Interviewer: The surface this antibody Fv covers is a patch of helices and an adjoining loop on ClpS, the Clp protease adaptor, from Bacteroidota.

The target sequence is: MIFYNSIKDYENPKRQYEEEVLVLEDTDDVYKLIVHNDDVHTFDYVIDSLVEICKHTLEQAEQCTILIHYKGKCTVKTGSMELLKPMHEKLISRELTSEIV

The starting design is: VH: QVQLQQSGPRLVRPSQTLSLTCAISGDSISKTLNLWSWIRQSPSRGLEWLGRTFVHEPEANDYAVSVKSRITVNPDTSRNQFTLQLNSVTPEDTALYYCARHELDRDSNGGGAFQYWGQGTLVTVSS VL: QSALTQPASVSGSPGQSITISCTGTSSDIGRYNYVNWYQQHPDKAPKVLLYEVSKRASGVSSRFSGSKSGNTASLTISGLQAEDQADYHCSSLTSSGLTVFGGGTKLTVL

What does that surface offer?

Designer: Phe43, Ile47, Ile66, Leu67 and Tyr70 form a largely hydrophobic face, bordered by acidic Asp39, Asp44 and Glu62, and by His69 and Lys71. Antibody residues are marked VH or VL and numbered sequentially along each chain; unmarked residues are the target's. All structures and binding changes here are computational predictions, not observations.

Interviewer: Each trial is compared with the parent, the best design so far. What does VH Ala113Gly do?

Designer: It is predicted to be helpful and is carried forward. Neither residue makes steady target contact from this CDR-H3 position, so contacts don't explain the gain. Glycine may let the loop settle more comfortably.

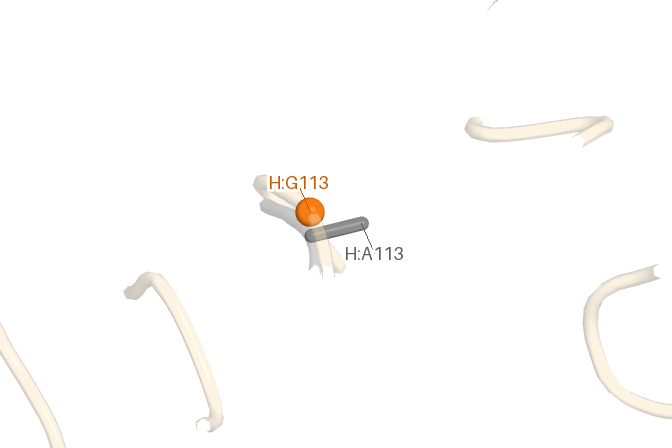
VH Ala113Gly has no target residue near enough to draw; close-ups show old side chains in gray, new ones in orange and target residues in blue. Only one of the repeated predictions is pictured each time, with dashes for its possible hydrogen bonds; a bond that most other predictions lack is treated as absent in the text.

Interviewer: What about VH Phe54His + Asn109His + Gly110Leu?

Designer: The combination is predicted to be severely damaging. In the parent, VH Phe54 lies against Ile66, Leu67, Tyr70 and Lys71, VH Asn109 hydrogen-bonds to the Asp39 backbone, and VH Gly110 skims the surface. The variant cannot be placed reliably, so its contacts are unknown, and no single mutation can be blamed.

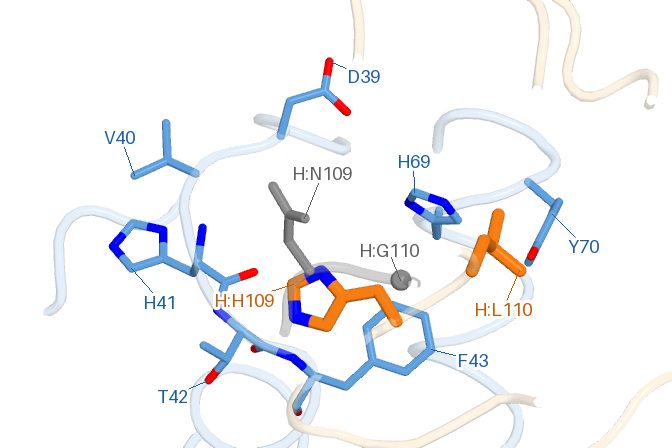
VH Asn109His + Gly110Leu, laid onto the parent's pose near Asp39, Phe43, His69 and Tyr70.

Interviewer: And VH Asn109Pro?

Designer: It is predicted to be tolerated, with no real change, so the parent stays. This CDR-H3 residue trades hydrogen bonds with Asp39 and His69 for packing against Phe43 and a bond from its backbone to Tyr70. The exchange seems roughly even.

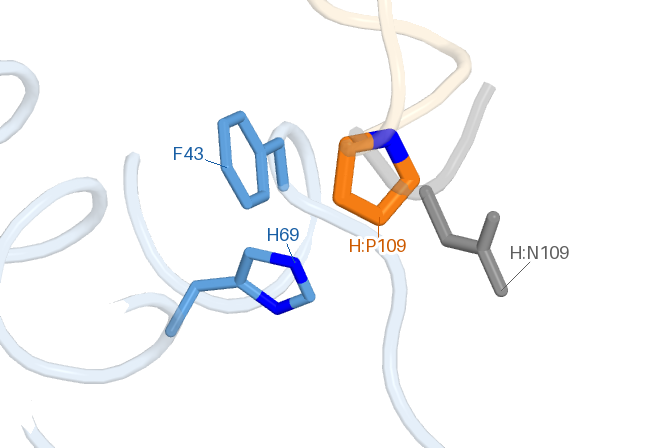
VH Asn109Pro beside Phe43 and His69, with the parent laid onto the new pose.

Interviewer: How does VH Leu33Ile fare?

Designer: It is predicted to be harmful. Leucine reaches from CDR-H1 to Phe43, Ile47, Glu62 and Ile66, whereas isoleucine keeps only Glu62. Branching nearer the backbone probably spoils the fit to the hydrophobic face, and gains elsewhere, such as VH Leu35 meeting Ile66, don't compensate.

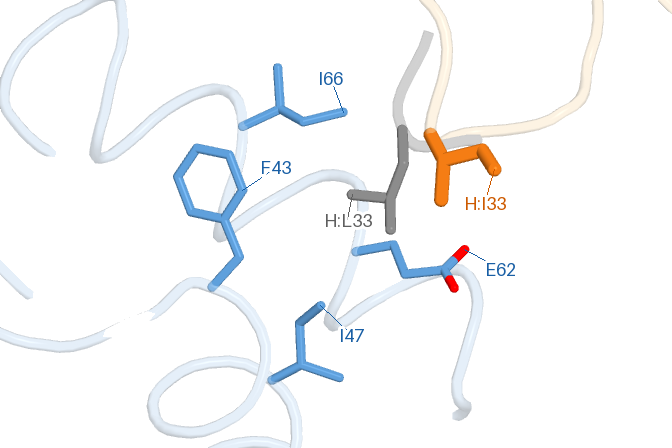
VH Leu33Ile with Phe43, Ile47, Glu62 and Ile66.

Interviewer: What happens with VH Leu33Phe + VH Arg52Leu + VL Tyr34Val?

Designer: Together they are predicted to be very harmful. VH Phe33 keeps leucine's partners, but VH position 52 loses Tyr70 and VL position 34 loses His69. The VH Asn109 backbone also lets go of His69. The shorter side chains may leave that edge uncovered, though this trial cannot separate the mutations.

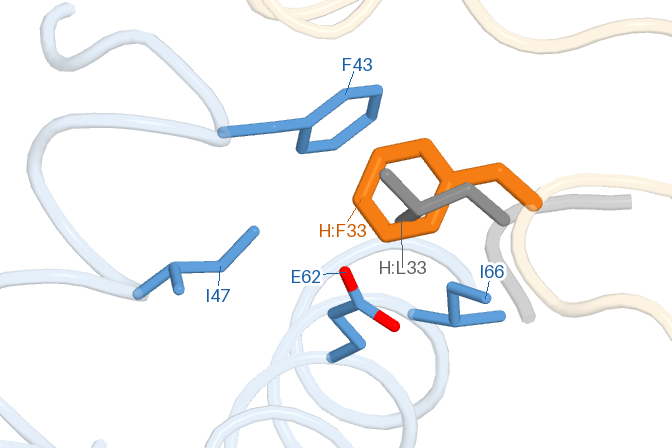
VH Leu33Phe among Phe43, Ile47, Glu62 and Ile66.

Interviewer: And VL Tyr34Phe?

Designer: That is predicted to be harmless but no improvement, so tyrosine stays. Either ring rests against His69 from CDR-L1, suggesting that the hydroxyl adds little in this parent.

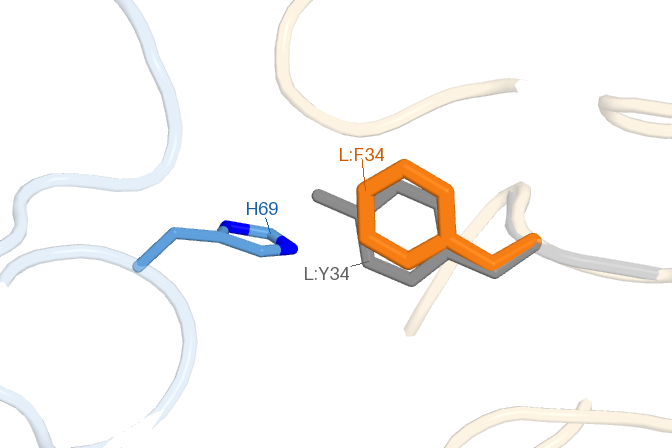
VL Tyr34Phe beside His69, with the parent laid onto the new pose.

Interviewer: What of VH Leu33Val + VH Asn34Tyr + VL Tyr34Arg?

Designer: This set is predicted to be highly damaging. It shortens the leucine on the hydrophobic face, enlarges a residue grazing Ile66, and replaces the ring against His69 with a positive charge. Any of these could matter, but there is no dependable model of the complex to say which.

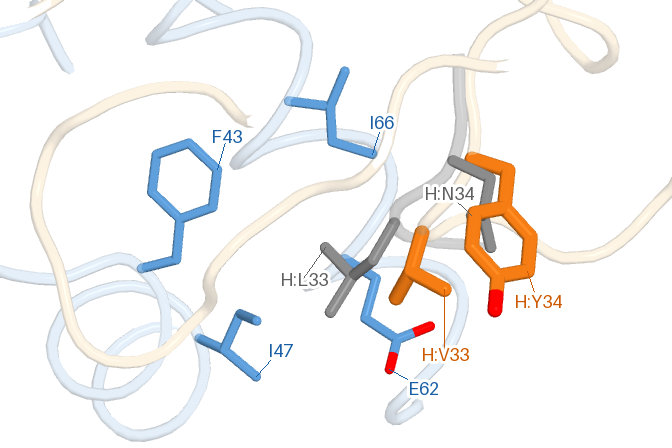
VH Leu33Val + Asn34Tyr with Phe43, Ile47, Glu62 and Ile66.

Interviewer: How about VH Leu104Pro?

Designer: Proline is predicted to be advantageous and joins the parent. Leucine touches Phe43, Ile66 and Tyr70, and proline retains only Phe43. However, VH Leu35 now reaches Ile66, while VH His102 and the VH Gly110 backbone hydrogen-bond to Tyr70. Proline restricts the backbone, so it may hold CDR-H3 in a shape that suits this surface.

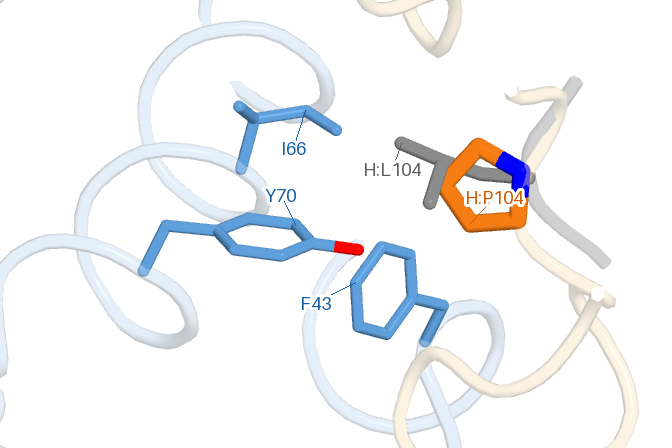
VH Leu104Pro with Phe43, Ile66 and Tyr70.

Interviewer: What comes of VH Ala60Leu + Pro104Leu + Asn109Arg?

Designer: They are predicted to be damaging. VH Leu60 touches Leu67 where alanine rests against Lys71, and VH Arg109 keeps Asp39 but loses His69. VH Leu104 regains its old contacts, while the new hydrogen bonds to Tyr70 vanish. Undoing the proline plausibly contributes, but the others may too.

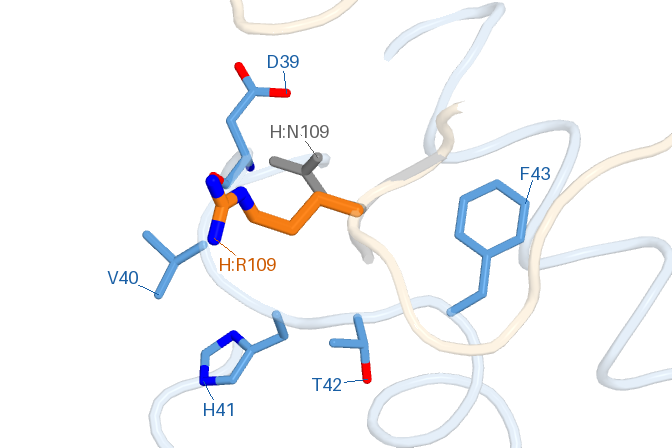
VH Asn109Arg beside the target stretch from Asp39 to Phe43.

Interviewer: And VH Asn61Gln?

Designer: The mutation is predicted to be harmful. In CDR-H2, asparagine only brushes Lys71, whereas glutamine's backbone hydrogen-bonds to it. Meanwhile VH Gly110 loses its bond to Tyr70. That exchange doesn't clearly explain the result.

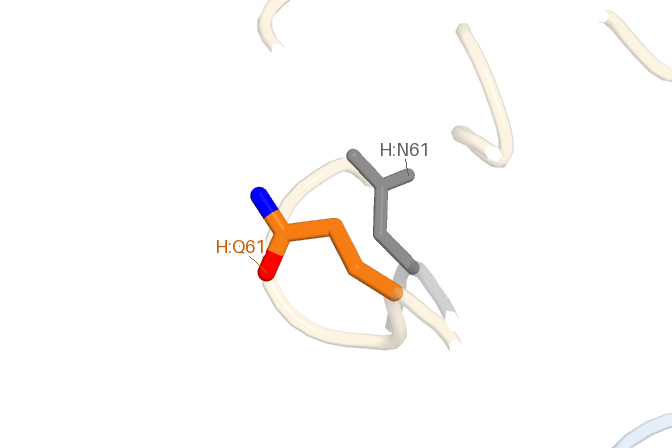
VH Asn61Gln, with no target residue near enough to draw.

Interviewer: What does VH Asn109Phe do?

Designer: It is predicted to be strongly damaging. The ring spreads over Asp39, Val40 and His41 but cannot make asparagine's hydrogen bond to the Asp39 backbone. Since proline loses that bond harmlessly in an earlier parent, the likelier problem is nonpolar bulk against a polar loop.

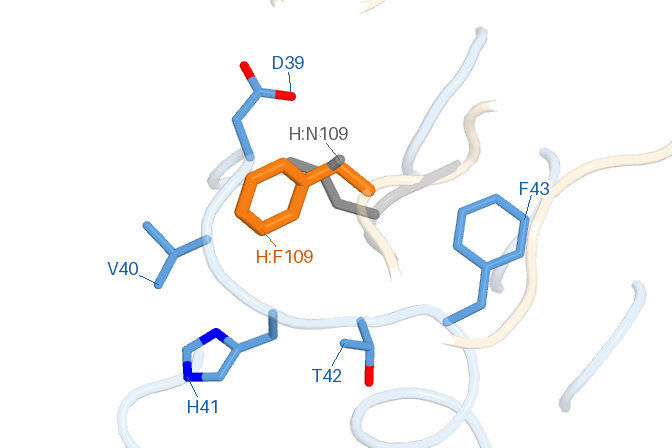
VH Asn109Phe with Asp39, Val40, His41, Thr42 and Phe43.

Interviewer: How does VH Arg106Asn fare?

Designer: Asparagine is predicted to be harmful here. Backbone hydrogen bonds to Phe43 and Asp44 survive, and it leans on Phe43, but arginine's salt bridges to Asp44 and Glu62 disappear. This acidic border seems to favor a long, positive side chain.

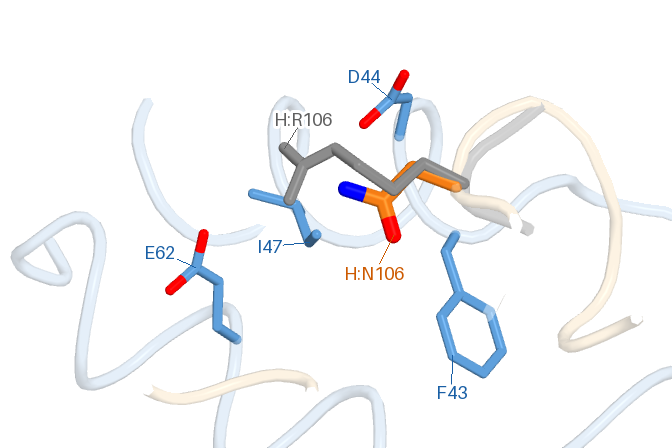
VH Arg106Asn with Phe43, Asp44, Ile47 and Glu62.

Interviewer: And VH Ser108Leu?

Designer: It is predicted to be damaging. The backbone bond to Phe43 persists, but VH Leu35 leaves Ile66, and VH His102 and VH Gly110 lose their bonds to Tyr70. The larger side chain may shift CDR-H3 while adding no packing of its own.

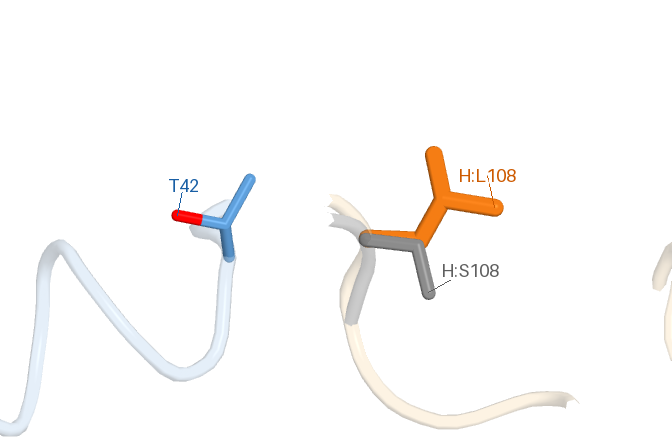
VH Ser108Leu beside Thr42.

Interviewer: What about VH Arg52Ile?

Designer: That one is predicted to be very harmful. Arginine lies against Tyr70 from CDR-H2, while isoleucine finds no lasting contact. Arginine's reach and flat, charged tip suit an aromatic ring, and a short, branched side chain probably cannot substitute.

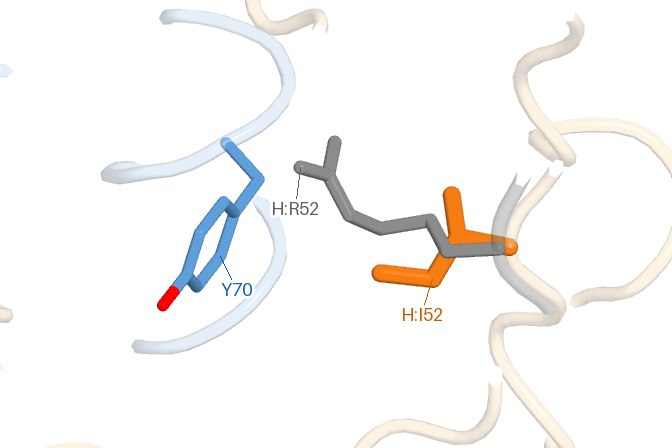
VH Arg52Ile beside Tyr70.

Interviewer: What happens with VH Ala60Ile?

Designer: Isoleucine is predicted to be damaging. It keeps alanine's contacts with Lys71 and adds Leu67, which VH Glu57 then stops touching. The contacts give no clear cause, though extra bulk may crowd CDR-H2.

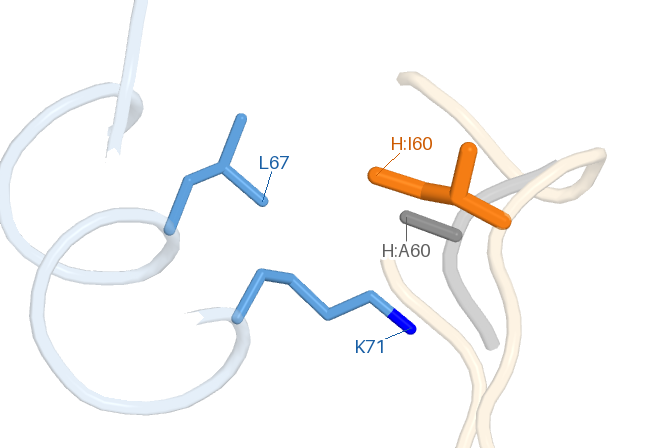
VH Ala60Ile with Leu67 and Lys71.

Interviewer: And VH Phe54Tyr + Glu57Asn + His102Ile?

Designer: The set is predicted to be helpful and is carried forward. VH Tyr54 keeps phenylalanine's partners, VH Asn57 eases away from Leu67, and VH Ile102 only grazes Tyr70, which loses its bonds to VH positions 102 and 110. Elsewhere, VH Asn109 gains packing and a hydrogen bond with Val40, and VL Tyr34 bonds to Asn37. A closer fit to the target loop may outweigh the losses, but no one mutation can take the credit.

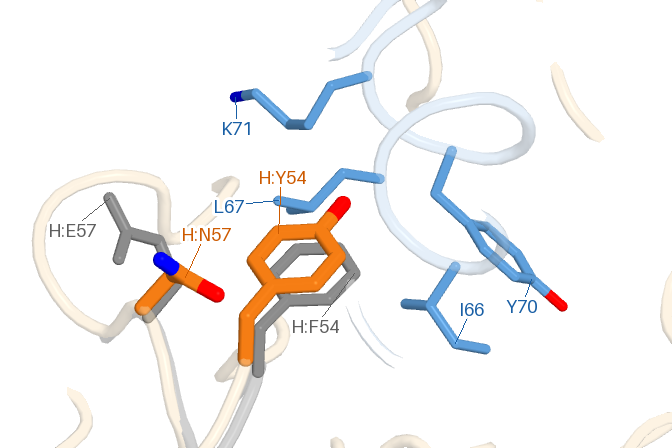
VH Phe54Tyr + Glu57Asn with Ile66, Leu67, Tyr70 and Lys71.

Interviewer: What does VH Arg106Gly do?

Designer: Glycine is predicted to be severely harmful. The backbone bonds again remain while the salt bridges go. In addition, VH Thr32 loses packing against Glu62, VH Leu33 leaves Ile47, and VH Asn109 loses its bond to Val40. Added flexibility may compound the missing charge.

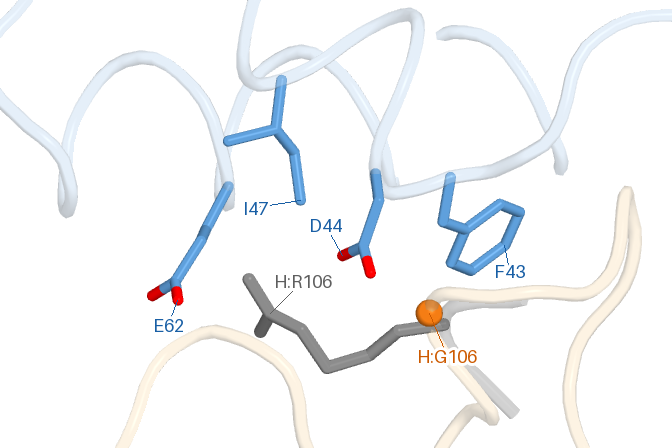
VH Arg106Gly with Phe43, Asp44, Ile47 and Glu62.

Interviewer: Which design comes out best overall?

Designer: The one carrying VH Phe54Tyr + Glu57Asn + His102Ile + Leu104Pro + Ala113Gly. It is predicted to bind far better than the starting design, and its interface is modelled with confidence.

Its sequence is: VH: QVQLQQSGPRLVRPSQTLSLTCAISGDSISKTLNLWSWIRQSPSRGLEWLGRTYVHNPEANDYAVSVKSRITVNPDTSRNQFTLQLNSVTPEDTALYYCARIEPDRDSNGGGGFQYWGQGTLVTVSS VL: QSALTQPASVSGSPGQSITISCTGTSSDIGRYNYVNWYQQHPDKAPKVLLYEVSKRASGVSSRFSGSKSGNTASLTISGLQAEDQADYHCSSLTSSGLTVFGGGTKLTVL

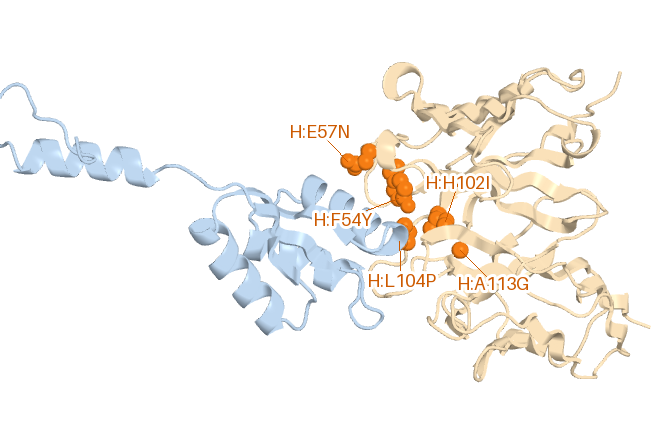
The whole final complex, with the target pale blue, the antibody pale orange and side chains that differ from the start as orange spheres.

Interviewer: So what does this target want from a binder?

Designer: On the hydrophobic face, the predictions favor VH Leu33 against Phe43, Ile47 and Ile66, an aromatic ring at VH 54, and VH Arg52 against Tyr70. Around it they favor complementary charge, especially VH Arg106 with Asp44 and Glu62. VH Asp62 pairs with Lys71, though no trial tests it. VH Asn109 suits the Asp39 loop, and an aromatic residue at VL 34 suits His69. The shape of CDR-H3 appears to matter too, with proline favored at VH 104 and glycine at VH 113.

The predictions argue against losing either of those arginines, branching near the backbone at VH 33, enlarging VH 60, 61 or 108, and placing a large nonpolar ring at VH 109. On this surface, a side chain that touches more of the target does not necessarily improve predicted binding.